The target was small ribosomal subunit protein uS8.

Target sequence: MSLSDPIADLLTRIRNAKSARHRFVVFRPSKVKLAVIKVLQENGFVGECLVNEEKREARLFLKYANGREPVLKGLKRMSSPSARQYVGYLEIPIVYGGMGVAIVSTSKGIRDGKAARRDRLGGELLCVVW

Starting nanobody, numbered sequentially along its chain: EVQLLESGGGLVQAGDSLRLSCAASGRTSIIRQMGWFRQAPGKEREFVAAISLRDGITYYADSVKGRFTISRDNAKNTVYLQMNSLKPEDTAIYYCAASNLIVLSNNWPTKYVDYWGQGTQVTVSS

Folding the sequences together gives this model.
């Protein structure tokens, strides 16, 4: 992933780290990345995130069940800089019957799909995770 | 060194509100996050709320969401905990906490807390 899509870069780093069963993934923090991570945390997919502002470096701790199986099974980038995807609140996908989560950038901030639908907010469909 | 001073504790009745304050002094330029923990008698200290001092992102324990609000006055190096709809279960010593790192978590692990205040008692009678 190029620096032109920092969200895709974050998702790739998480995917690679979980496939390798690492305790954490290192990445360069930004407001958008940290807001996405907050949604992942609220939905129980990932652990704490430590941000070192002096080094411009963050560590996101991954969760594993039974010490081996990643809690976060998969991630898919939806909207991209070259092909933006916008949805109304009724068009927000239900991921795996509700077992997964859509992440939407709304006028009120970055939300999971359930919160966005409840508040009748559409926006840019950033990614889906499960 | 960093010093944290809590104030605003007291005795109130269920349903009342209180506002706690925590003033940071000393080497405050190294502080990146402040927040609150509480400890009820016979229990371990538990996370209540945190705020990032750079971008204002907040985290709350599930037990206080919707009732408590953390905020910051950057000019005074002070954070506040507005506690509404207080319950007897909220009775505890409330501790101000600070970290040199931004710790994004719905349950701020105490091992990442660098500085603690002395605590202020909050008692909620039924």

All structures and outcomes described here were predicted computationally, and none was checked by experiment.

## Round 1: L104->P

The first mutation, L104->P, replaced a CDR3 leucine that packed against target L34 and C49 and hydrogen-bonded through its backbone to target Q41 and the C49 backbone. Predicted binding was greatly reduced, and no reliable binding arrangement emerged. Proline lacks an amide hydrogen and constrains the chain, so it probably disrupted pairing with the target strand.

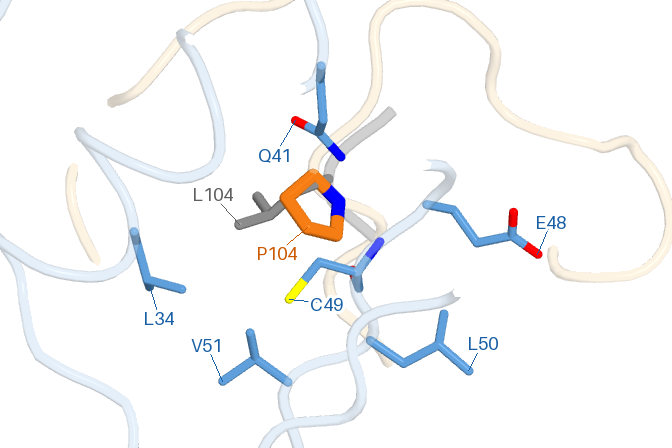
L104->P laid onto the earlier design's pose, with the old side chain gray, the new one orange and target L34, Q41, E48, C49, L50 and V51 blue. These views use one predicted model apiece and draw its polar contacts as dashes; the text goes by what most predictions agree on, which may be fewer bonds.

## Round 2: S105->T

S105->T added a methyl group to the CDR3 serine resting against target E48. The mutation was predicted to be deleterious. Threonine kept no consistent contact with the target, perhaps because its branched side chain fitted poorly beside the strand.

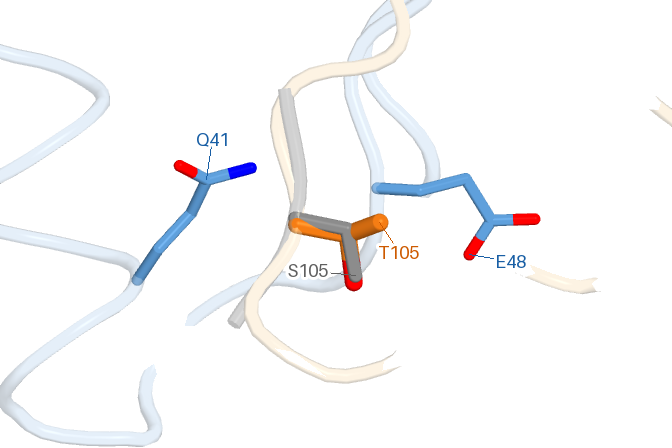
S105->T beside target Q41 and E48.

## Round 3: L104->F

L104->F put an aromatic ring in place of the leucine touching target L34 and C49. Predicted affinity decreased. Phenylalanine preserved those contacts and the backbone hydrogen bonds, and also reached target I37, K38 and Q41. This broader contact did not explain the decline, although the ring may have sat awkwardly against the helix.

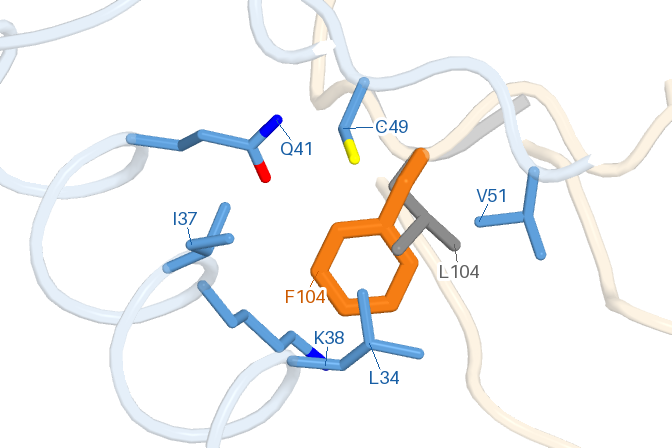
L104->F among target L34, I37, K38, Q41, C49 and V51.

## Round 4: S105->F

With S105->F, the small serine against target E48 became large and hydrophobic. The variant was inferior to the running best by the score. The ring lay against target G47 and E48, but binder I102 lost its packing with target V51, suggesting that the bulk disturbed the neighboring stretch of CDR3.

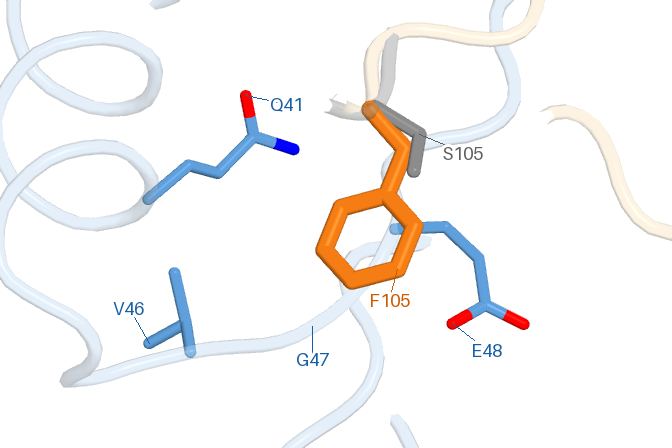
S105->F with target Q41, V46, G47 and E48.

## Round 5: Y112->M

Y112->M removed a CDR3 tyrosine that hydrogen-bonded to target E48 and packed against target E48 and L50. Predicted affinity fell sharply, and the nanobody could not be placed with confidence. Flexible methionine has neither a hydroxyl nor a flat ring, and either loss could have mattered.

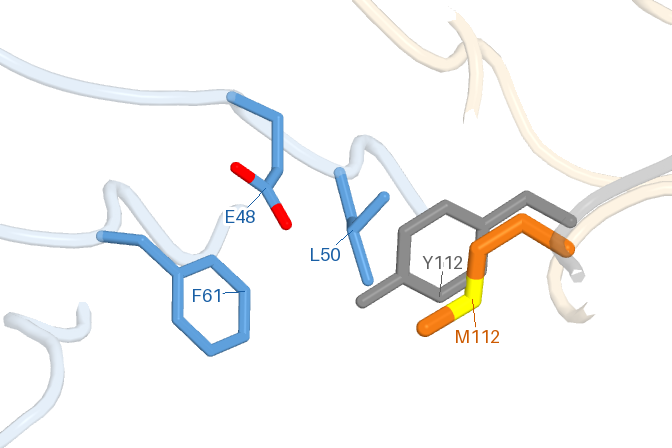
Y112->M near target E48, L50 and F61.

## Round 6: R54->H

In CDR2, R54->H exchanged an arginine that packed against target E53 and formed a salt bridge with it. Predicted binding was improved, and the variant became the running best. Histidine still packed against E53, now with a hydrogen bond in place of the salt bridge, while binder L101 lost contact with target N52. The shorter, less flexible side chain may have engaged the glutamate at a lower conformational cost.

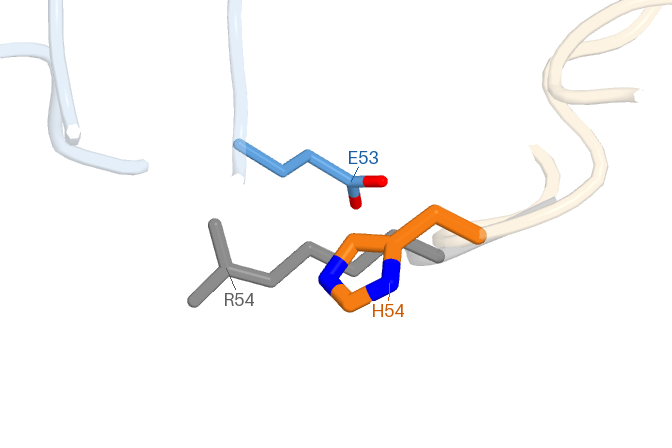
R54->H next to target E53.

## Round 7: N106->Q

On the design carrying H54, N106->Q lengthened a CDR3 asparagine that hydrogen-bonded to the backbone of target Q41. The result was reduced predicted binding. Glutamine leaned on target Q41 and E42 without that bond. Binder L101 regained target N52, but binder Y59 lost its own hydrogen bond to Q41. The extra methylene probably carried the amide past its partner.

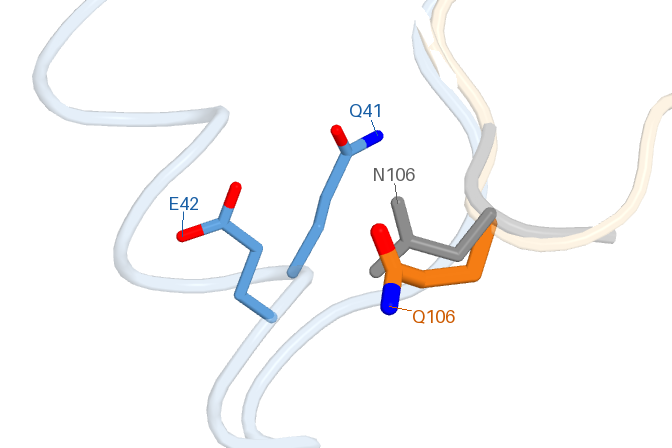
N106->Q alongside target Q41 and E42.

## Round 8: N106->Y

N106->Y substituted a phenol ring for the same amide bonded to the target Q41 backbone. This was predicted to be strongly deleterious. Tyrosine also packed against target Q41 and E42, and binder L101 again met target N52. The hydrogen bond was gone, and a bulky ring seemed a poor match for this polar part of the helix.

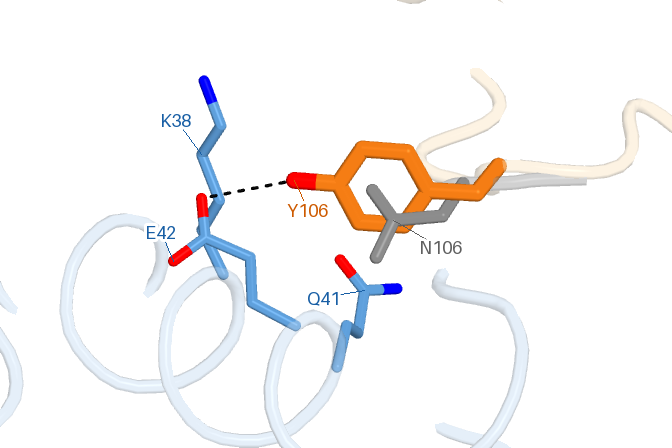
N106->Y with target K38, Q41 and E42.

## Round 9: I57->T

I57->T made a CDR2 residue that only grazed target K38 smaller and more polar. By the score, the variant was inferior to the running best. Threonine was just as marginal a neighbor of K38, so the contacts offered no explanation.

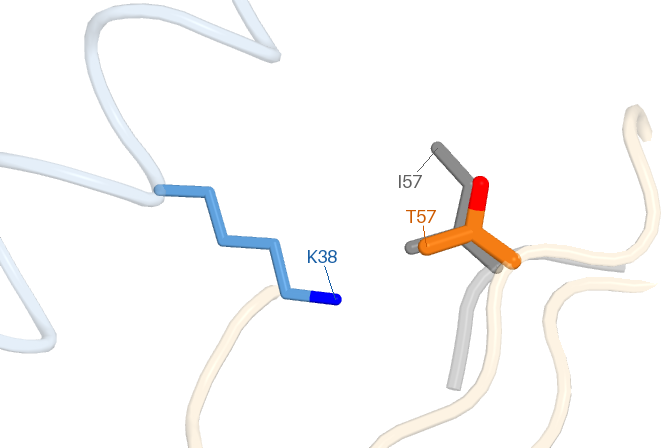
I57->T near target K38.

## Round 10: L104->Y

L104->Y replaced the CDR3 leucine, which in the running best touched target L34, C49 and V51. Predicted affinity increased, and Y104 was carried forward with H54. Tyrosine packed against L34 and V51, though no longer C49, and retained the backbone hydrogen bonds to target Q41 and C49. Its hydroxyl may have favored a different ring placement from phenylalanine's, but it showed no hydrogen bond to the target.

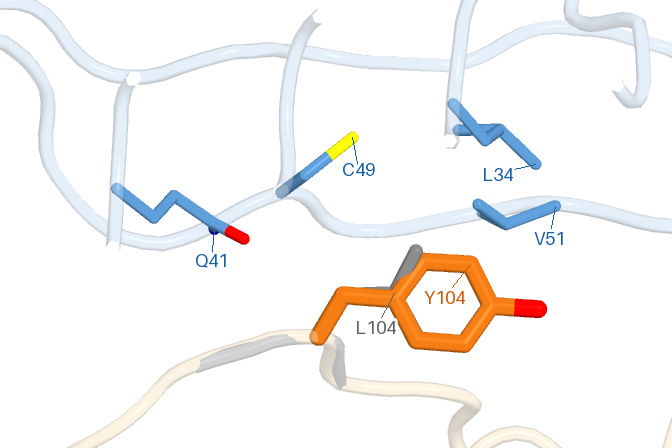
L104->Y among target L34, Q41, C49 and V51.

## Round 11: Y104->T

Y104->T traded the ring lying against target L34 and V51 for a short, branched side chain. Predicted binding was much reduced, with no dependable model of the complex. Threonine was probably too small to cover this hydrophobic patch between helix and strand.

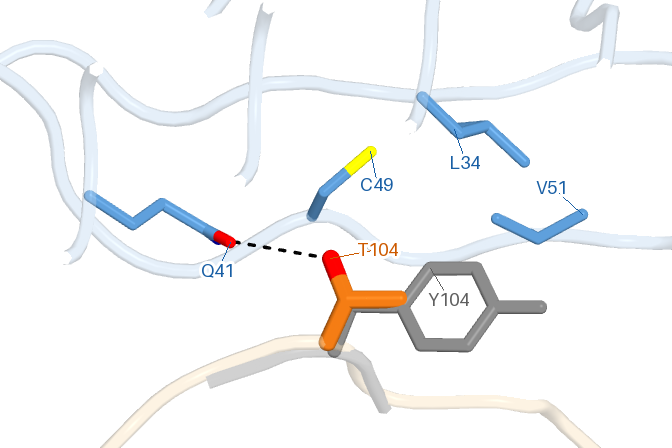
Y104->T with target L34, Q41, C49 and V51.

## Round 12: I102->D

I102->D introduced a negative charge where a CDR3 isoleucine packed against target V51 and E53 and paired with the V51 backbone. The variant was far inferior by the score. The nanobody adopted a different pose, in which its D102 touched target I94 and formed a backbone-to-backbone hydrogen bond with it. Lost hydrophobic packing and repulsion from E53 plausibly disfavored the original site.

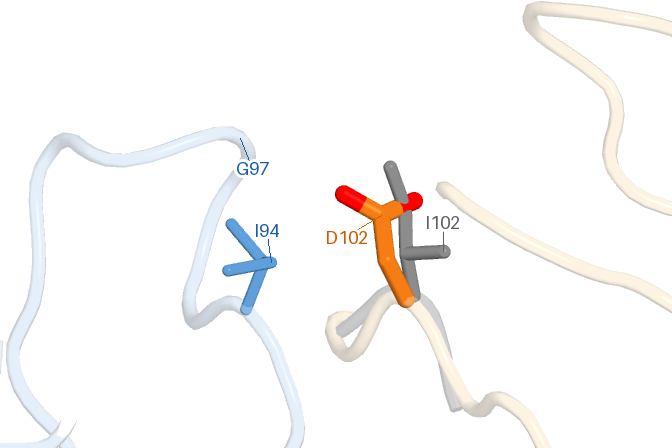
I102->D with target I94 and G97, the old binder laid onto the new pose.

## Round 13: N106->G

N106->G removed a side chain that, in the running best, now only brushed target Q41 and E42. A large decrease in predicted affinity followed. Glycine made no lasting target contact, binder T58 lost its backbone hydrogen bond to target K38, and binder Y59 let go of target K38 and Q41. New packing of binder R32 on target E53 and binder L101 on target N52 did not compensate. Added loop flexibility may have loosened the hold on the helix.

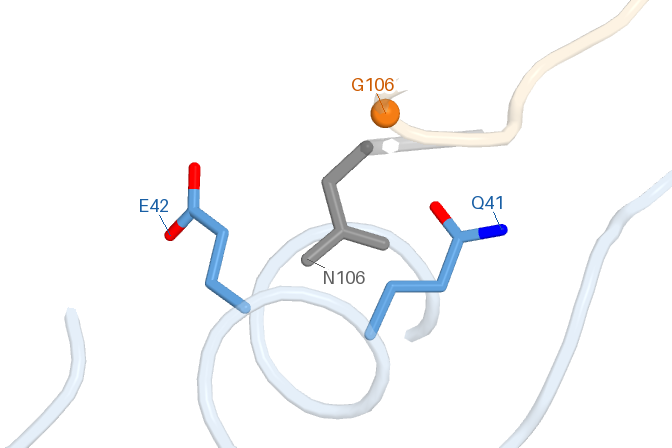
N106->G beside target Q41 and E42.

## Round 14: V103->M

V103->M lengthened the CDR3 side chain seated against target L50. The mutation was predicted to be highly deleterious and left the binding mode uncertain. Compact, beta-branched valine favors an extended backbone, so it may have supported its neighbors' strand pairing better than methionine could.

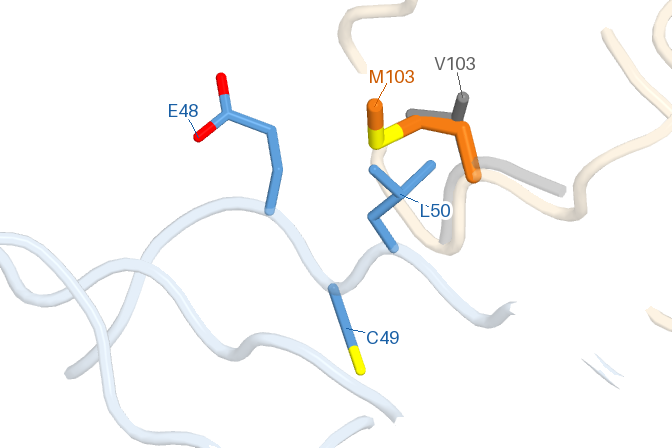
V103->M alongside target E48, C49 and L50.

## Round 15: N106->H

N106->H placed an imidazole where asparagine lightly touched target Q41 and E42. Predicted binding was markedly reduced. Histidine found no stable partner on the target, and the running best's salt bridge between framework K65 and target E42 disappeared. Given the other substitutions here, asparagine's particular size and geometry may have helped shape the loop.

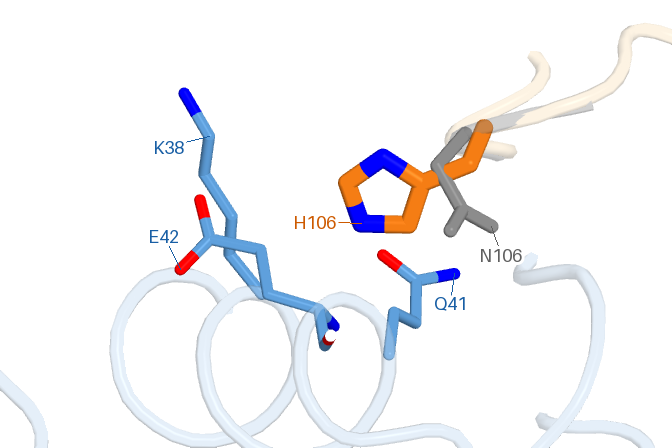
N106->H near target K38, Q41 and E42.

## Round 16: Y104->F

Y104->F took only the hydroxyl from the tyrosine contacting target L34 and V51. Predicted affinity decreased steeply. The backbone hydrogen bonds survived, but the ring packed against target L34, I37, K38 and C49 and left V51. Binder Y59 lost target K38 and Q41, and binder K65 lost target E42, while binder R32 gained a salt bridge to target E54 and binder L101 touched target N52. As in round 3, phenylalanine appeared to lean toward the helix, here possibly displacing other contacts.

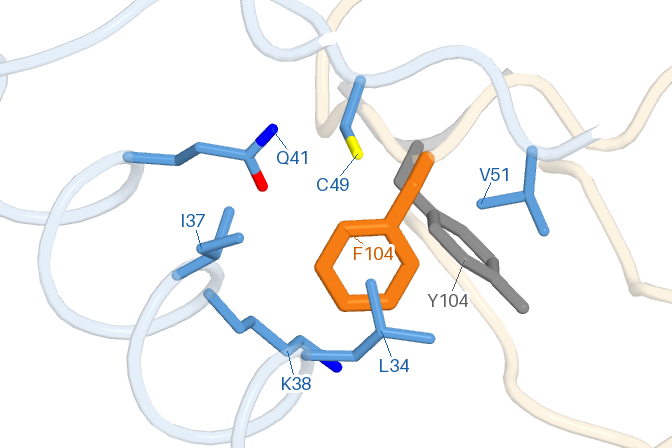
Y104->F among target L34, I37, K38, Q41, C49 and V51.

## Round 17: R32->E

R32->E reversed the charge of the CDR1 arginine that formed a salt bridge with target E53. The variant was far inferior to the running best by the score, and no trustworthy pose was found. The likely cause was an attraction turned into repulsion between carboxylates.

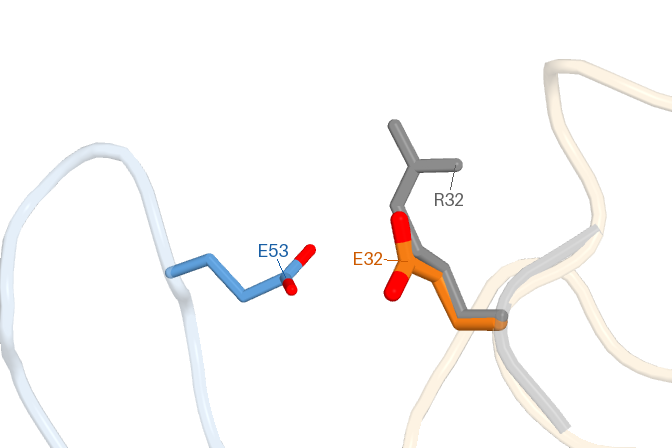
R32->E laid onto the earlier design's pose, next to target E53.

## The resulting design

The overall best design carried R54->H and L104->Y. Its predicted binding was greatly improved over the start, and its interface was modelled with moderate confidence.

Final sequence: EVQLLESGGGLVQAGDSLRLSCAASGRTSIIRQMGWFRQAPGKEREFVAAISLHDGITYYADSVKGRFTISRDNAKNTVYLQMNSLKPEDTAIYYCAASNLIVYSNNWPTKYVDYWGQGTQVTVSS

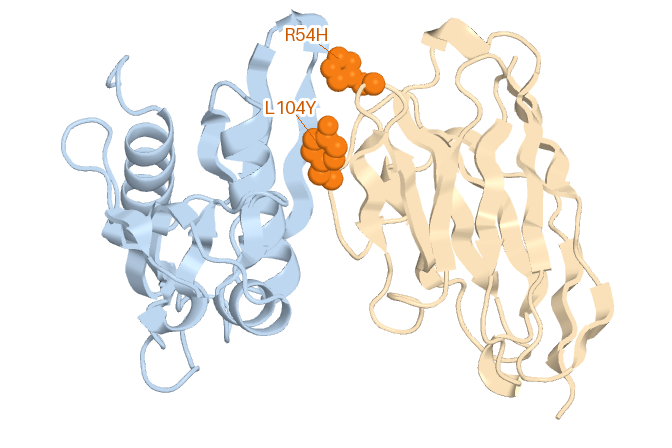
The whole final complex, with the target pale blue, the binder pale orange and the side chains changed by R54->H and L104->Y as orange spheres.

## What the predictions favored

The predictions favored a CDR3 paired with the target strand, with the backbones of binder positions 102 and 104 bonded to target V51 and C49. Hydrophobic, beta-branched residues suited binder positions 102 and 103. At 104, tyrosine against target L34 and V51 was preferred to leucine, and both were preferred to phenylalanine. A small serine at 105 and asparagine at 106 surpassed every replacement tried, even though the asparagine ended with little direct contact. Binder Y112 supplied a ring and a hydrogen-bonding group suited to target E48 and L50.

Polar contacts flanked this core. Target E53 was best served by positively charged binder R32 together with hydrogen-bonding binder H54. Along the helix, binder T58, Y59 and K65 engaged target K38, Q41 and E42. These binder residues were never mutated, so their value was only inferred from variants that lost their contacts.

The predictions argued against acidic residues near target E53, proline or threonine at binder position 104, added bulk at 105, methionine at 103 or 112, and threonine at 57. Extra packing by one side chain was a poor guide, and the favored designs kept the strand pairing and the contacts on both flanks together.